Editing a minibinder against an Ekhidna DUF2147 protein

The target is a DUF2147 domain-containing protein from Ekhidna sp.

Target sequence: MRIKLNSILLFFQIGLTINVIAQKGPDSIVGNWVSSDGVRTVRVYKEKDKYKADIIKSNNPEETGKLILWNLVYDLESREWNDGKIQLPGMSHEVDCFIEMNKKDTMKITGYHGWRIFGSSEVYIKEL

Starting binder: SSRLREAFREFLKAYFQSKDPSKKKKIAALIDRAMEIMDASDDDDEDEEAVEELVAAAARVLNQ

Co-folded model of the target and the binder:
């Protein structure tokens, strides 16, 4: 009798716990992210099966609303969001990019052209 | 060349670190130019004069 009640409570507790931590996996990158210097906030969102980012806050208001990242696809083997493009404000060319998550609340965006080892990275902190 | 690749890396870093919109626009132009030089050298023959001009332009922009 108590076994059935305890089983129901355990199942409900597991469900609640799973929901609290269900932000793991590829969609964990979705949300608002603040640059390490605090002057820019980007919104990462998913459209169909690809991730994009636009600038939603900036110390330069001309940047606000611009789409700056797109075409990102999660790769399970490398644990990266790969094959992305960056269009930085003021540039006419697209830069290649990928994203890594090193901590729960930290993402690193690397822009590169050709070889990744010659890329440059920026760190963003998740805004809750 | 490693010179050009390192310049590209430094320009990206400088772009993200700059808080001056006018300077960021100039750095964006340096990044665009670096990419043009890299793309034109498919056979490993980089235009050394173009790289020298880019580095000189970068010194003027980044030392502001």
């Amino acid at each position: 009798m108590r076994i059935k009640l305890n089983s129901i409570l355990l199942f409900f507790q597991i469900g609640l716990t799973i929901n609290v931590i269900a932000q793991k996996g590829p969609d964990s990158i979705v949300g608002n992210w603040v640059s390490s210097d605090g002057v820019r906030t980007v919104r990462v969102y998913k459209e169909k099966d690809k991730y994009k980012a636009d600038i939603i806050k900036s110390n330069n208001p001309e940047e606000t609303g611009k789409l700056i990242l797109w075409n990102l696809v999660y790769d399970l083997e490398s644990r990266e969001w790969n094959d992305g493009k960056i269009q930085l404000p003021g540039m006419s060319h697209e830069v290649d990019c990928f994203i890594e998550m090193n901590k729960k609340d930290t993402m690193k965006i690397t822009g590169y052209h050709g070889w990744r080892i010659f890329g440059s990275s920026e760190v963003y902190i998740k805004e809750l | 060349s490693s010179r050009l690749r390192e310049a590209f890396r430094e320009f990206l870093k400088a772009y993200f670190q700059s808080k001056d919109p006018s300077k960021k626009k100039k750095i964006a132009a340096l990044i665009d130019r670096a990419m043009e030089i890299m793309d034109a050298s498919d056979d490993d023959d980089e235009d050394e004069e173009a790289v020298e001009e880019l580095v000189a332009a970068a010194a003027r922009v980044l030392n502001q």

Every structure and outcome here is a prediction, and no binding was measured.

The first mutant, D32L + E36I in the binder's second helix, is inferior by the score to the starting baseline. D32 hydrogen-bonds to the target's S92 and H93, through both backbone and side chains. Leucine cannot do this and merely touches H93, while I36 loses the contact E36 had there. This loop seems to prefer polar partners.

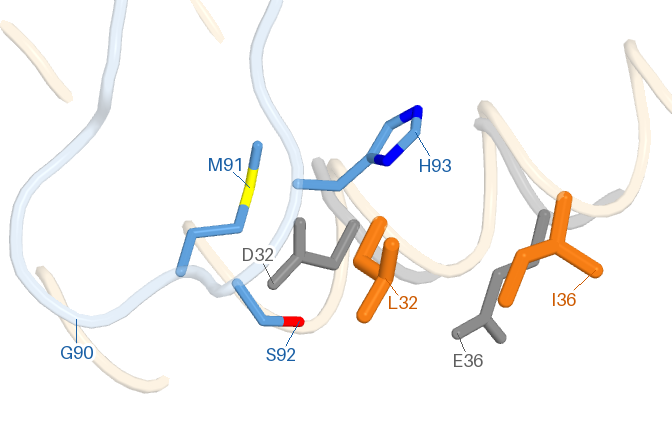
D32L + E36I beside target S92 and H93, with old side chains gray, new ones orange and target residues blue. The close-ups each come from a single predicted structure, whose polar contacts are dashed; only those that persist from model to model count as bonds in the text.

R5S + K13G, in the first helix, brings a large predicted gain. S5 gives up arginine's hydrogen bond to the target's H113 backbone but still touches F118. Where K13 only grazed target S120, G13 forms a backbone hydrogen bond, and binder F16 gains contact with S120 and S121. Smaller side chains may let the helix settle closer. This mutant becomes the baseline.

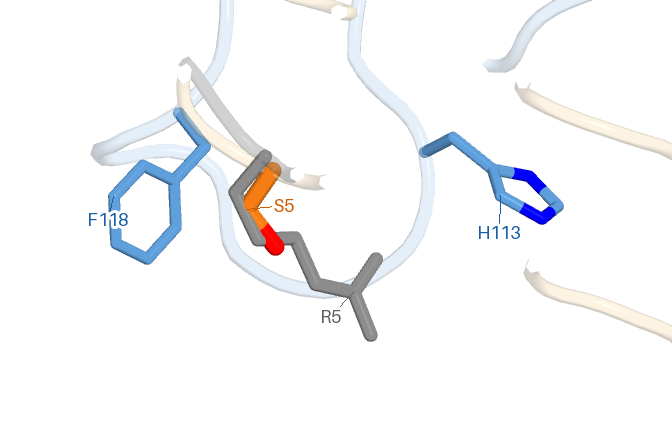
R5S near target H113 and F118.

F8G + F16K is strongly disfavored by the calculation, which cannot place the binder reliably. In the baseline, F8 rests against the target's V95, Y112 and H113, and F16 against L88 and S120 to E122. Removing one ring and exchanging the other for a charge probably strips away much of the nonpolar interface.

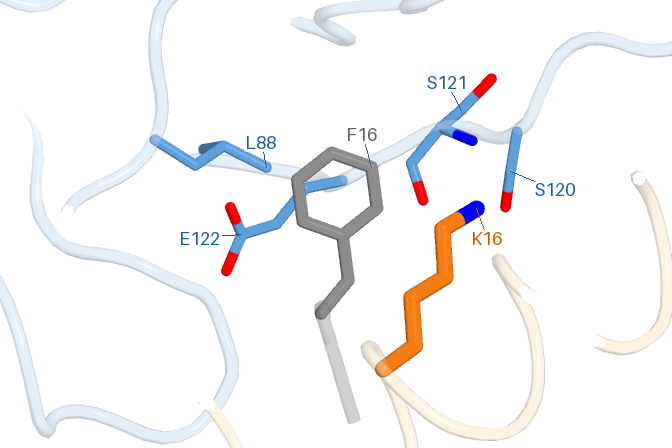
F16K laid onto the baseline pose, with target L88 and S120 to E122.

For K19H + D32Q, the predicted effect is strongly negative. H19, in the binder's loop, hydrogen-bonds to target D37 but loses K19's backbone bond to N59. Q32 still bonds to the target's S92 and H93, yet loses the H93 backbone and M91. Binder F8 and F16 also shed contacts, suggesting a shifted fit.

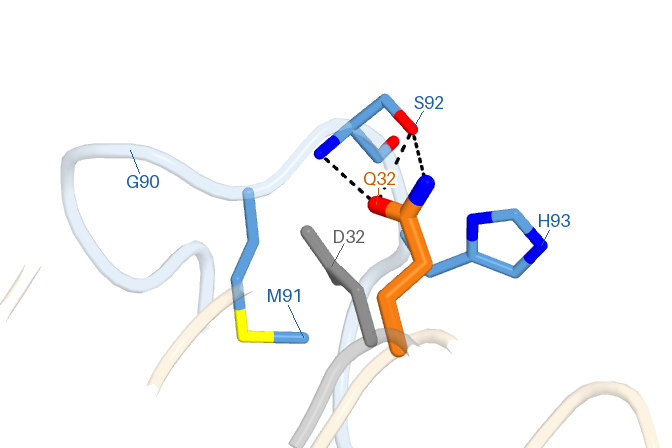
D32Q beside target G90 to H93.

A large predicted loss follows F16H + I31K, and no dependable binding arrangement emerges. Histidine keeps a ring where F16 met target L88, but a more polar one. Lysine puts a charge where I31, in the second helix, met target M91. Either could spoil a greasy contact.

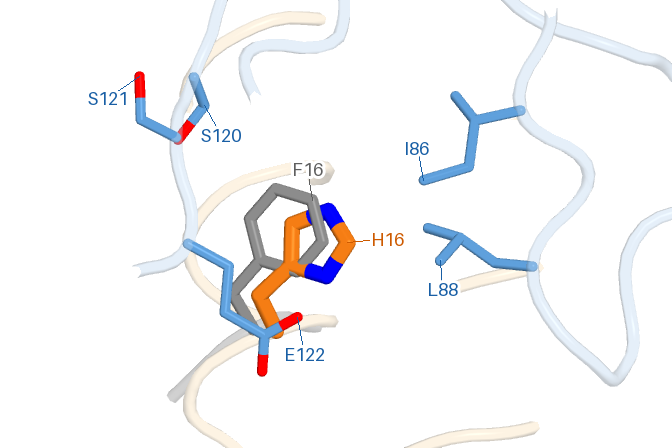
F16H laid onto the baseline pose, near target I86, L88 and S120 to E122.

The calculation disfavors F16M + P21S. Methionine still reaches the target's L88 and E122 but not S120 or S121, and binder G13 loses its bond to S120. S21, early in the second helix, trades proline's contact with target N60 for a hydrogen bond to E62. A flexible chain may fill this site less well than a flat ring.

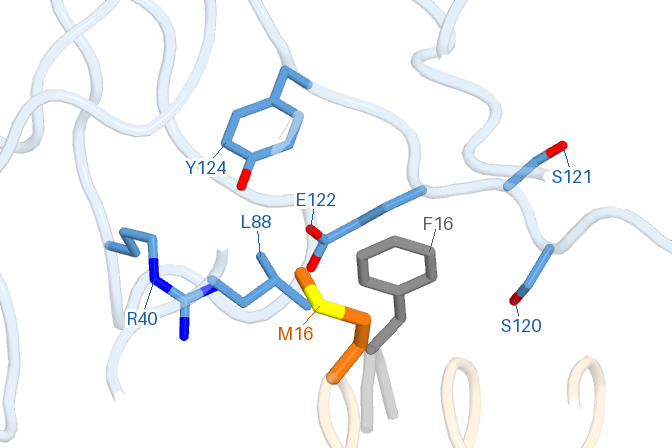
F16M among target L88 and S120 to E122.

I31A + D32A gives a predicted loss. A31 still touches the target's M91, but A32 retains only a contact with H93. The missing aspartate hydrogen bonds are a plausible cause, although the smaller side chain at 31 may contribute.

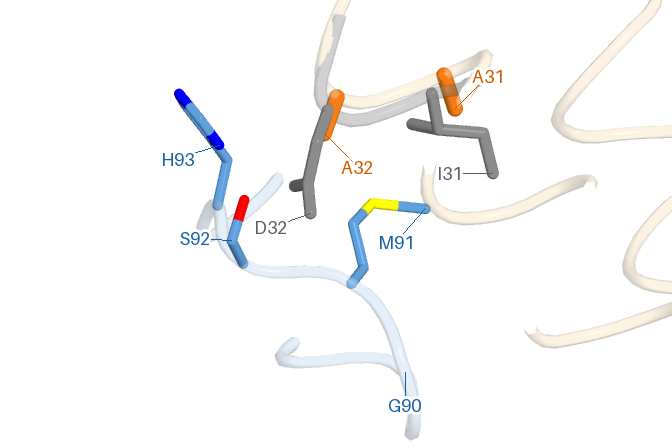
I31A + D32A beside target G90 to H93.

By the score, L12Q + E36K is far inferior, and its placement is uncertain. Binder L12 lies against the target's G111 and S120, where a polar amide may be costly to bury. E36K also reverses the charge beside target H93.

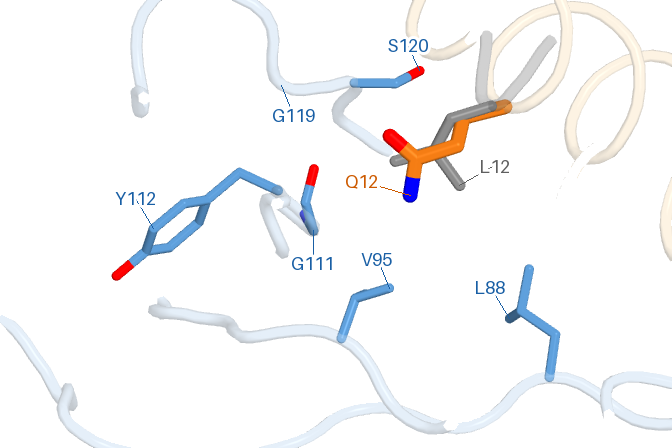
L12Q near target L88, G111 and S120.

G13R + M35I leaves the score essentially unchanged, so the baseline stays. R13 loses glycine's backbone bond to target S120. I35, in the second helix, keeps methionine's contacts with the target's H93 and V95 but not H113. Glycine at 13 therefore seems dispensable, unless the edits offset each other.

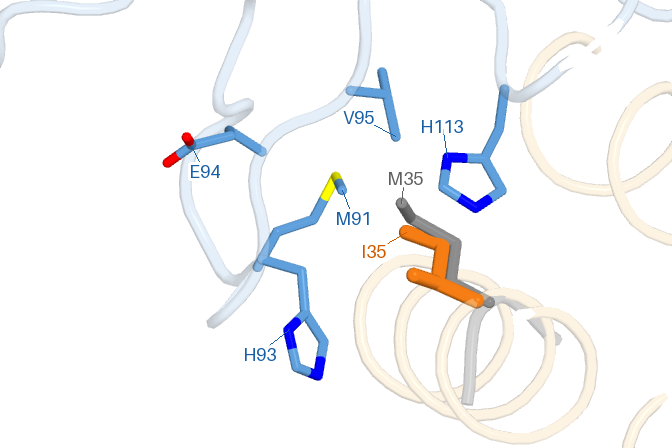
M35I near target H93, V95 and H113.

The predicted effect of F8T + K24Y is sharply negative. T8 touches target H113 but no longer V95 or Y112. Y24, in the second helix, removes a positive charge near target R40 and hydrogen-bonds to the P89 backbone. That looks helpful, but plausibly cannot make up for the lost phenylalanine.

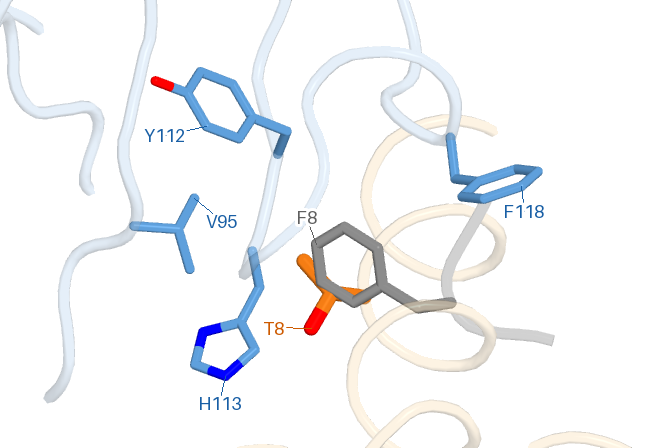
F8T near target V95, Y112 and H113.

L12I + E36L is heavily disfavored, with no trustworthy complex to inspect. Isoleucine is as greasy as leucine but branches nearer the backbone, which may fit poorly against the target's G111 and S120. L36 also removes the acid beside target H93, so the cause is unresolved.

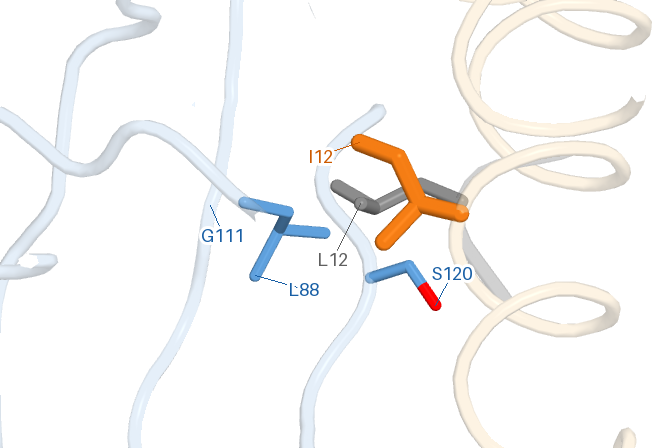
L12I near target L88, G111 and S120.

R9Y + D32Q produces a large predicted loss and leaves the binder's position in doubt. Tyrosine puts a rigid ring where flexible R9, in the first helix, touched target F118. Glutamine again lengthens and neutralizes the side chain facing the target's S92 and H93.

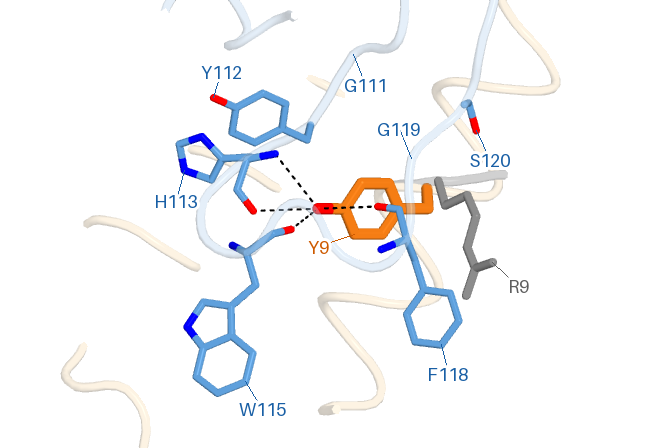
R9Y near target F118, G119 and S120.

R9L + D32I is likewise far inferior by the score, without a reliable model of the complex. Both charged residues become hydrocarbons. Leucine might suit the target's F118, but isoleucine offers no side-chain hydrogen bonds to S92 or H93.

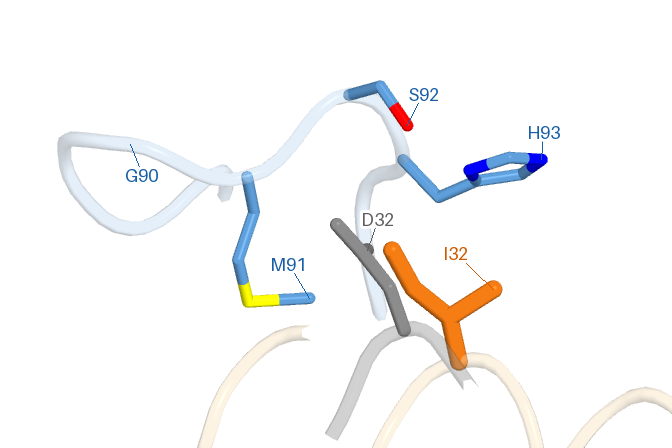
D32I beside target G90 to H93.

The calculation is roughly neutral on S5R + M35A, and the baseline is kept. R5 touches target F118 as serine did. A35 retains target H113 but loses H93 and V95, while binder Y15 gains a hydrogen bond to target R40. With arginine restored at little apparent cost, the earlier gain cannot be credited to serine alone.

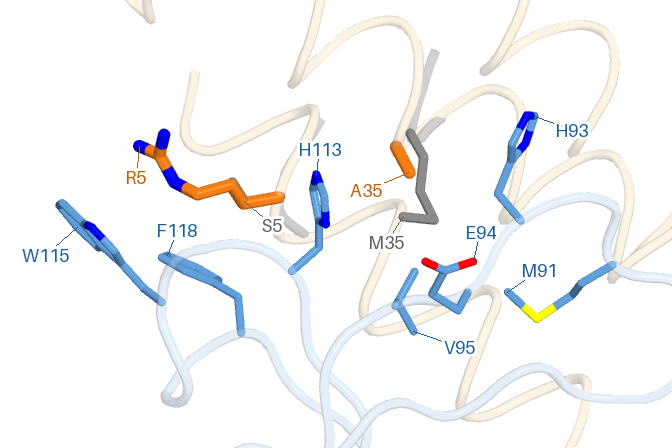
S5R + M35A near target H93, V95, H113 and F118.

With F8M + F16Q comes a large predicted loss, and the binder finds no convincing placement. Methionine stays nonpolar beside the target's V95 and Y112, while glutamine brings an amide toward L88. Losing both rings probably removes the broad surfaces these sites favor.

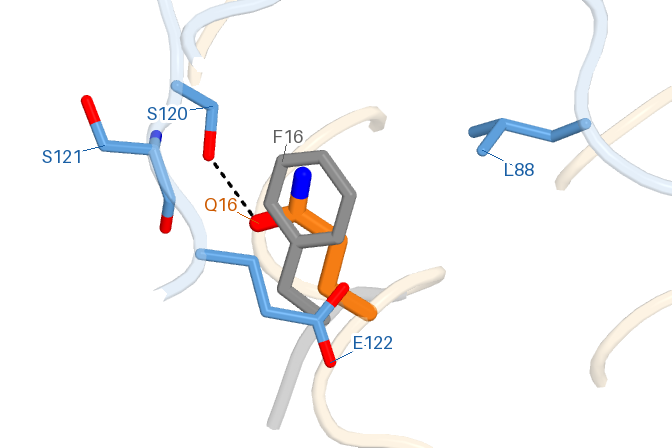
F16Q near target L88 and S120 to E122.

R9K + M35V is favored by the calculation and becomes the baseline. K9 keeps the contact with target F118 and adds a backbone hydrogen bond to S120. V35 touches the target's H93 and H113 but not V95, and binder E36 takes over from D32 in bonding to the H93 side chain. The new S120 bond may help, but neither edit is tested alone.

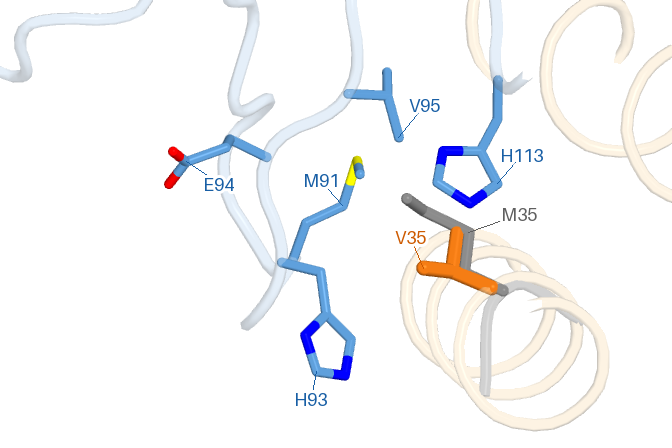
M35V near target H93, V95 and H113.

The best design overall carries R5S + R9K + K13G + M35V. It is far superior to the start by the score, and its interface is predicted with confidence.

Final binder: SSRLSEAFKEFLGAYFQSKDPSKKKKIAALIDRAVEIMDASDDDDEDEEAVEELVAAAARVLNQ

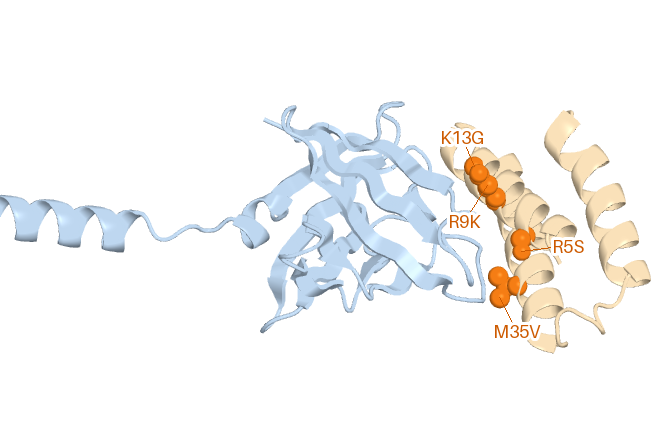
The final complex, with the target pale blue, the binder pale orange and changed side chains as orange spheres.

Because all edits come in pairs, preferences at single positions are inferences. On the binder's first helix, the predictions favor phenylalanine at 8 against the target's V95, Y112 and H113, leucine at 12 against G111 and S120, and phenylalanine at 16 against L88 and S120 to E122. Every mutant altering these is disfavored, even with nonpolar replacements. Position 9 suits a flexible, positive side chain beside target F118.

On the second helix, the predictions favor a short acid at 32 to hydrogen-bond with the target's S92 and H93 loop, supported by isoleucine at 31 against M91 and glutamate at 36 beside H93. Positions 5, 13 and 35 are more forgiving, with small residues at each in the best design. Avoid shrinking the aromatic rings, putting polar groups on the nonpolar contacts, or replacing D32 with a greasy or longer side chain.